# Mutating a nanobody against a DUF1934 domain-containing protein

The target was a DUF1934 domain-containing protein: MENIKIKLTSKITQEDQSATFSRTGFGTIEQLDNGFRVNYQEENKNGNVPVKLLIKPKELVMQRGKIEDNDYTMMKFEPGEKKNCRIIAHSKIMDLTSVTNKLDFSGEIGENMQLNVEYDLFSGLYLVGNYAIKIDFYH

Starting nanobody, numbered sequentially: QLQLVESGGGLVQAGGSMRLSCAASGSTGFYVSGWHRQAPGKQRELVAAILKGKENYDDSVKGRFTISRDNTKNTVYLQMNSLKVEDTAVYYCARWYVHDSDDTYWGQGTQVTVSS

Predicted starting complex, target first:
Amino acid sequence: MENIKIKLTSKITQEDQSATFSRTGFGTIEQLDNGFRVNYQEENKNGNVPVKLLIKPKELVMQRGKIEDNDYTMMKFEPGEKKNCRIIAHSKIMDLTSVTNKLDFSGEIGENMQLNVEYDLFSGLYLVGNYAIKIDFYH
Amino acid sequence: QLQLVESGGGLVQAGGSMRLSCAASGSTGFYVSGWHRQAPGKQRELVAAILKGKENYDDSVKGRFTISRDNTKNTVYLQMNSLKVEDTAVYYCARWYVHDSDDTYWGQGTQVTVSS
């Protein structure tokens, strides 16, 4: 289990509009038999938010917030598959679907590491947006 | 910076109707749009939310309130019918990103008072 710093950058595209944002954090990374487990605190204006990543060669699970809180996100990504995602915001549940176009992870513990995921997010039949997320991990 | 301005509040008798408006200016519209309310001495609570034509309502207002969005005016509405005294509150419009509600943008609020 190694200490790391996190930088997340994201680009969201909807129709002809786009937006970008970034987040920083600090936490730990653990080598698993077939991937990595990351636990970090995302720095935020209203205090830190816990984030958990399970990174496998063809699967990413990202949990943001606490399941017992009124604000919680479970995102699942698997290239070529539709995956159910759950977003709880302001105490209301939204079940959405991710369609993953790219999932790449590079580097080893002790090196700089990078995760790239590109996906479409759907609310039923409606496209919410196209997302491109890059997460950099620094030792 | 996204800025939200509510309008349309005021005094109404029980059983009456009122329409609130929330005009937005500034940044792009990748947001869930919602209405919250806060009665005196109570916590602010979500009343209704809309995302790409999908609507969610608090149980206390289902069948009476309708949220809608006019994309050409970048405006969100709350149509309130069959109003009750317990609907009396300051109503706030809000917008937040689907993936990150920690950065919720709030209006200044508009008072709705329902008299018996």

All structures and outcomes here were predicted by computation, and none was confirmed by experiment.

1. Phe30→Leu in CDR1 and Val98→Pro in CDR3 together gave far lower predicted affinity than the start, which remained the running best. Phe30 had rested against target Ile12, Thr13, Gln14, Gln17, Ser18 and Ala19, while Val98 only grazed the surface around target Ile87. The mutant could not be placed reliably, and this trial alone could not apportion blame.

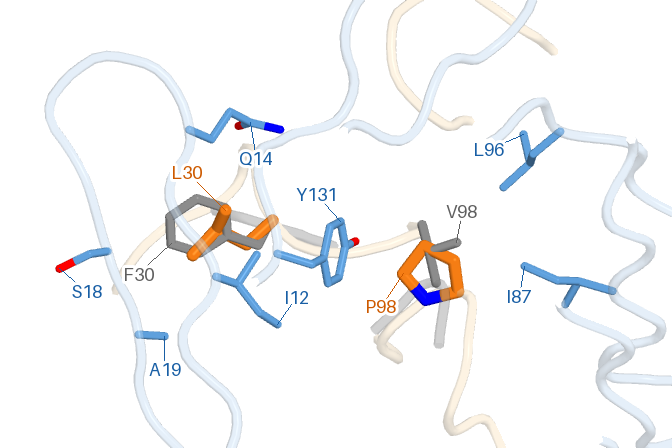
Phe30→Leu and Val98→Pro, with old side chains in gray, new ones in orange, and target residues including Ile12, Ala19 and Ile87 in blue. Throughout, dashed lines are the polar contacts of just the one model drawn; the description keeps to bonds found in a majority of the models.

2. Lys54→Glu in CDR2 left predicted affinity about the same and was not kept. Lysine had skimmed target Asp95 and Ser123. Glutamate hydrogen-bonded to Ser123, but binder Asp102 also came near the like-charged target Asp71, possibly offsetting any benefit.

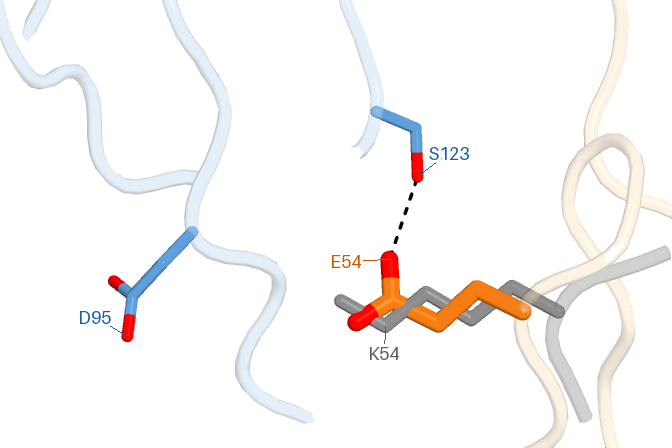
Lys54→Glu with target Asp95 and Ser123.

3. With Asn56→Ile in CDR2, predicted affinity was higher, and this became the running best. Asparagine had hardly reached target Met94, whereas isoleucine packed against both Met94 and Lys92. A hydrophobic side chain probably suited the methionine and the lysine's aliphatic stem. The gain came despite binder Asp102 again approaching target Asp71.

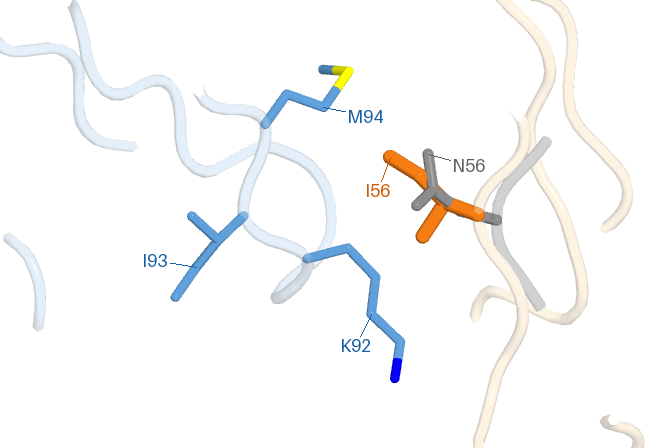
Asn56→Ile with target Lys92, Ile93 and Met94.

4. Ile56→Arg lowered predicted affinity, so isoleucine stayed. Arginine hydrogen-bonded to the backbone of target Ile93 but gave up the packing on Lys92 and Met94, and binder Asp58 lost its salt bridge to Lys92. This target loop apparently preferred nonpolar contact to another positive charge.

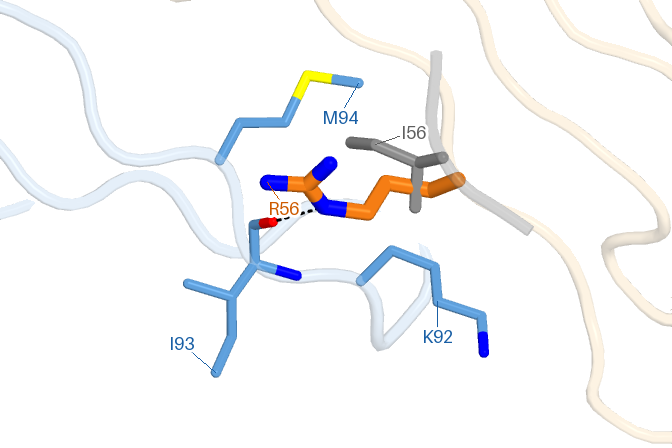
Ile56→Arg with target Lys92, Ile93 and Met94.

5. Val98→Pro alone made little difference to predicted affinity and was dropped. Both residues only brushed target Ile87, Leu96, Leu121, Val128 and Tyr131. That tolerance suggested that losing the broad aromatic contact of binder Phe30 caused the fall in trial 1, although the backgrounds differed at position 56.

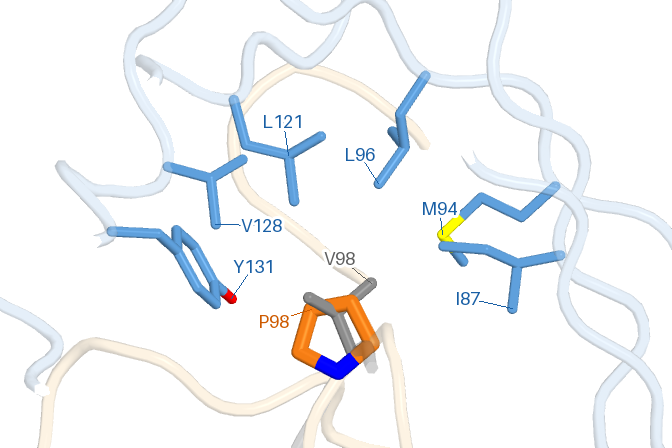
Val98→Pro with target residues including Ile87, Leu96 and Tyr131.

6. Predicted affinity was essentially unchanged by Asp103→Glu in CDR3, and aspartate was retained. It had formed salt bridges with target Arg23 and Lys45, while the longer glutamate kept only the one to Lys45. The Arg23 bridge from this position therefore seemed dispensable.

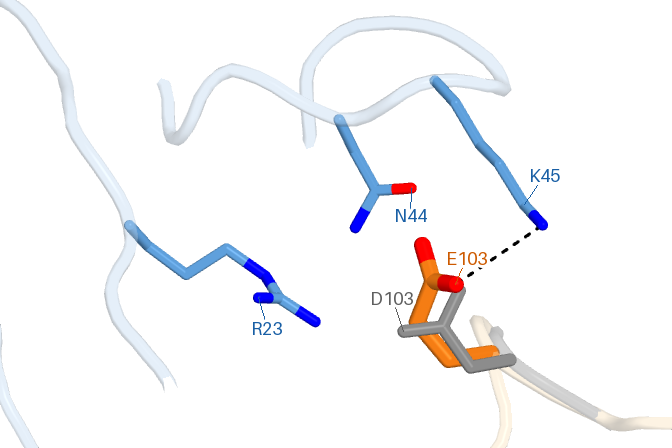
Asp103→Glu with target Arg23, Asn44 and Lys45.

7. Lys54→Thr left predicted affinity level with the running best and was set aside. Threonine replaced glancing contacts to target Met94 and Ser123 with a hydrogen bond to Ser123. As with glutamate, the bond bought nothing evident, perhaps because it merely replaced bonds to water.

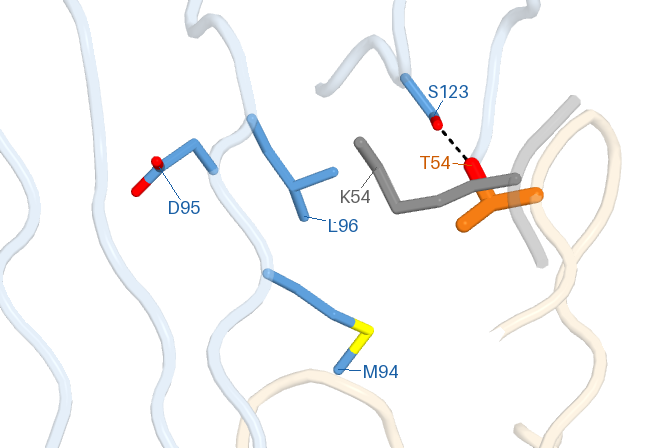
Lys54→Thr with target Met94, Asp95, Leu96 and Ser123.

8. Lys52→Val in CDR2 and His99→Leu in CDR3 produced higher predicted affinity, and both were carried forward. Lys52 had made only marginal contacts, whereas valine lay against target Tyr126 and Val128 and made a backbone hydrogen bond to Ser123. Position 99 gave up target Ile12, Phe21 and a hydrogen bond to Tyr131, with leucine settling among Met75, Ile87, Leu121 and Tyr131. Both mutations plausibly matched these largely hydrophobic strands better, but neither was tested alone.

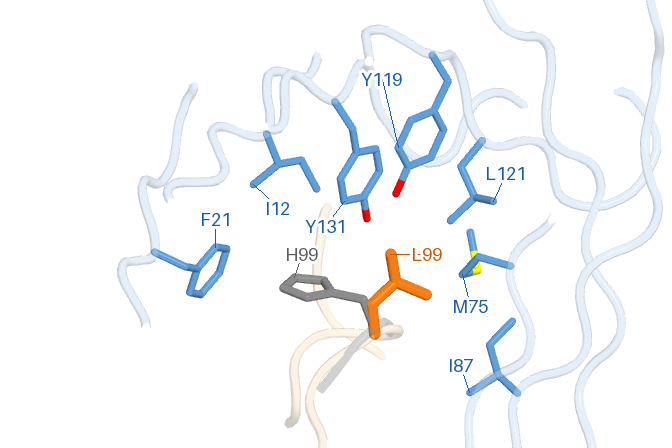
His99→Leu with target residues including Met75, Ile87, Leu121 and Tyr131.

9. After Leu99→Phe, predicted affinity was lower, and leucine stayed. Phenylalanine kept the same target partners, adding Thr73 and a backbone hydrogen bond to Arg64, while binder Tyr97 lost its packing against target Ala19. The contacts did not clearly explain the decline, though the larger, rigid ring may have fitted less comfortably.

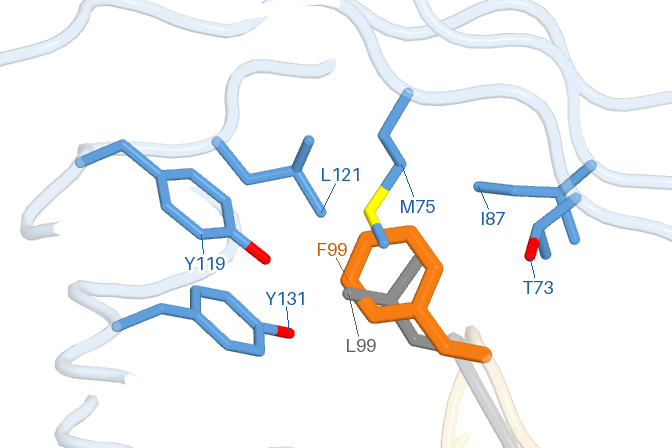
Leu99→Phe with target residues including Thr73, Met75, Ile87 and Tyr131.

10. Ser27→Phe in CDR1 and Thr104→Tyr in CDR3 sent predicted affinity far lower, and both were discarded. Ser27 had hydrogen-bonded to target Gln17, and Thr104 had both packed against and hydrogen-bonded to target His90. No dependable binding geometry emerged for the mutant. Bulky rings may have disrupted these small polar contacts, but either mutation could have been responsible.

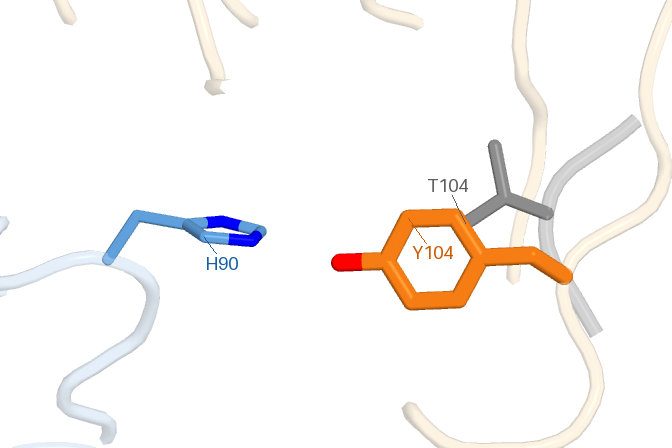
Thr104→Tyr with target His90.

11. Gly53→Lys in CDR2 had no appreciable effect on predicted affinity and was not adopted. Glycine had scarcely met target Ser123 and Tyr126, whereas lysine leaned on Tyr126. Losses nearby may have cancelled this: binder Val52 no longer bonded to target Ser123, and binder Lys54 stopped packing against target Met94.

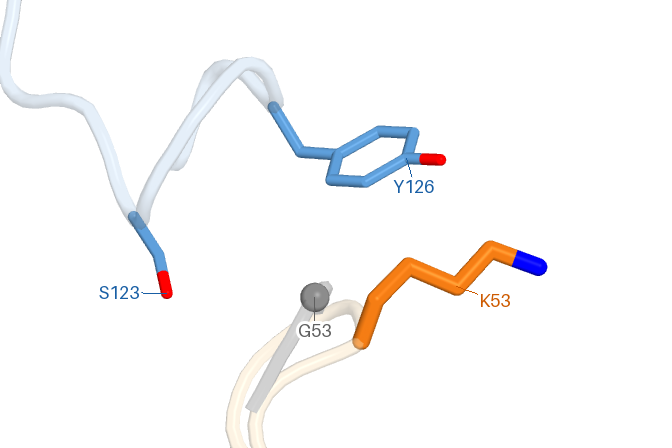
Gly53→Lys with target Ser123 and Tyr126.

12. Predicted affinity held roughly steady with Tyr97→Val in CDR3, so the running best stood. Tyrosine had sat against target Ala19, while the smaller valine only skimmed Ile12, Ala19 and Tyr131. Binder His36 lost its hydrogen bond to target His90, but binder Asp100 and Asp102 gained contacts. The ring appeared nonessential.

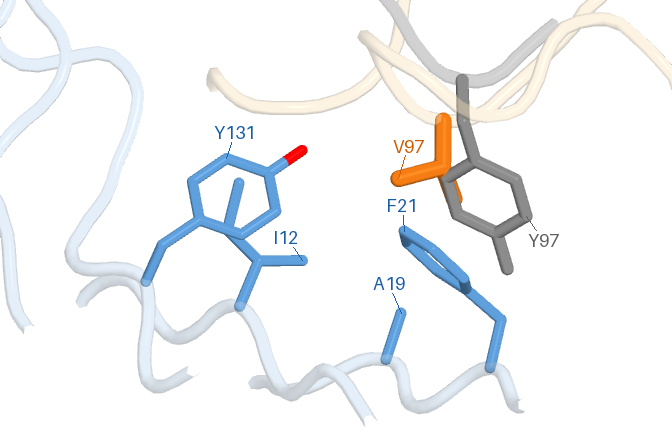
Tyr97→Val with target Ile12, Ala19, Phe21 and Tyr131.

13. Combining Leu51→Glu and Ile56→Val in CDR2 gave much lower predicted affinity, and neither was kept. Glutamate traded leucine's packing on target Leu96 and Val128 for a hydrogen bond to Ser123. The shorter Val56 held target Lys92 but lost Met94, and binder Val52 and Lys54 also lost packing. Uncovering this hydrophobic surface was the likely cost, though each mutation's share remained unknown.

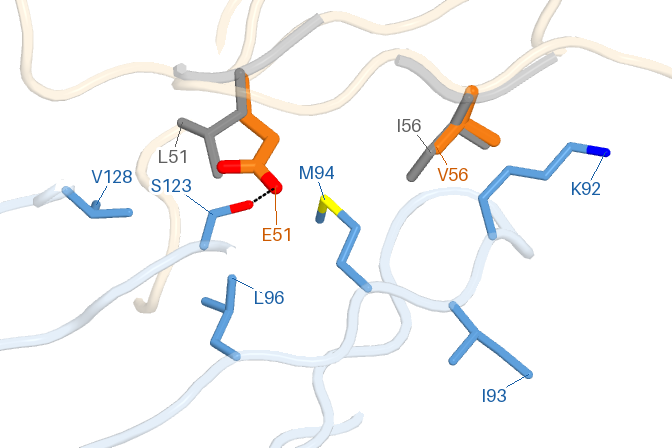
Leu51→Glu and Ile56→Val with target residues including Met94, Leu96, Ser123 and Val128.

14. Asp100→Arg in CDR3 yielded higher predicted affinity and became the running best. Aspartate had formed a salt bridge with target Arg23. Arginine instead paired with target Glu42 and packed against Phe21 and Arg64, despite the nearby positive charges of Arg23 and Arg64. Binder Leu99 also reached target Thr73, and binder Asp102 exchanged its like-charge approach to target Asp71 for packing. The new charge pairing, the added packing or both could have helped.

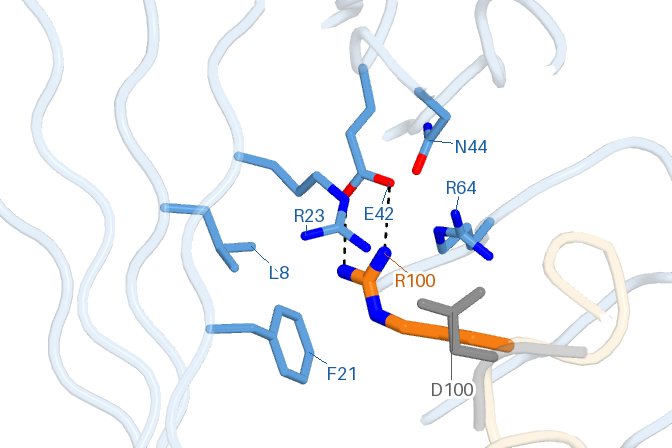
Asp100→Arg with target residues including Phe21, Arg23, Glu42 and Arg64.

15. With Arg100→Tyr, predicted affinity was about the same, and arginine was retained. Tyrosine lay against target Arg23 and Arg64 without the Glu42 salt bridge, while binder Leu99 lost its packing on target Leu121 and Tyr131. Since a neutral ring did as well, the advantage over aspartate probably came from bulk or from removing the acid, rather than from positive charge itself.

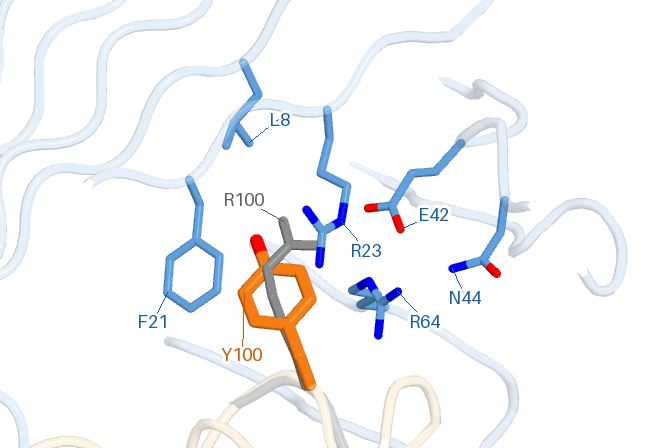
Arg100→Tyr with target residues including Phe21, Arg23, Glu42 and Arg64.

The overall best design came from trial 14. It carried Lys52→Val, Asn56→Ile, His99→Leu and Asp100→Arg, with a confidently modelled interface and far higher predicted affinity than the start.

Final sequence: QLQLVESGGGLVQAGGSMRLSCAASGSTGFYVSGWHRQAPGKQRELVAAILVGKEIYDDSVKGRFTISRDNTKNTVYLQMNSLKVEDTAVYYCARWYVLRSDDTYWGQGTQVTVSS

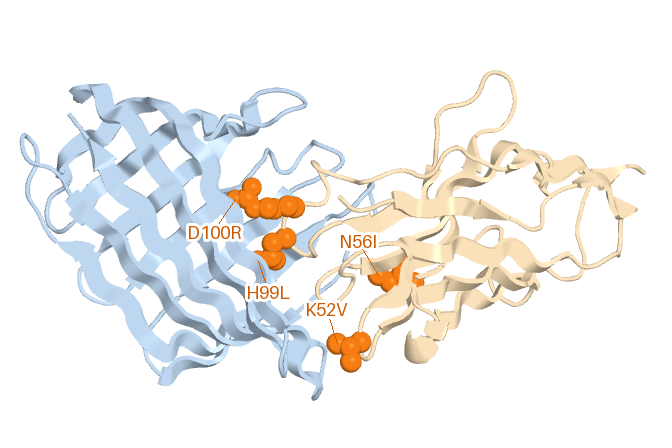
The final complex, with the target in pale blue, the binder in pale orange and the mutated side chains as orange spheres.

Against this target, the predictions favored aliphatic binder residues on its hydrophobic patches: Leu51 and Val52 around target Val128, Ile56 on target Lys92 and Met94, and Leu99 among target Met75, Ile87, Leu121 and Tyr131. At binder position 100 they favored a large side chain, arginine or tyrosine, against target Arg64. They also supported keeping the binder's aromatic Phe30 and small polar Ser27 and Thr104, although these were changed only in paired mutations. Binder His36, Leu46, Trp96 and Trp106 surrounded target His90 but were never varied.

The mutations tried at binder positions 53, 54, 97, 98 and 103 made little difference on their own. The predictions argued against arginine at 56, phenylalanine at 99 and, more generally, trading hydrophobic packing in CDR2 for a hydrogen bond.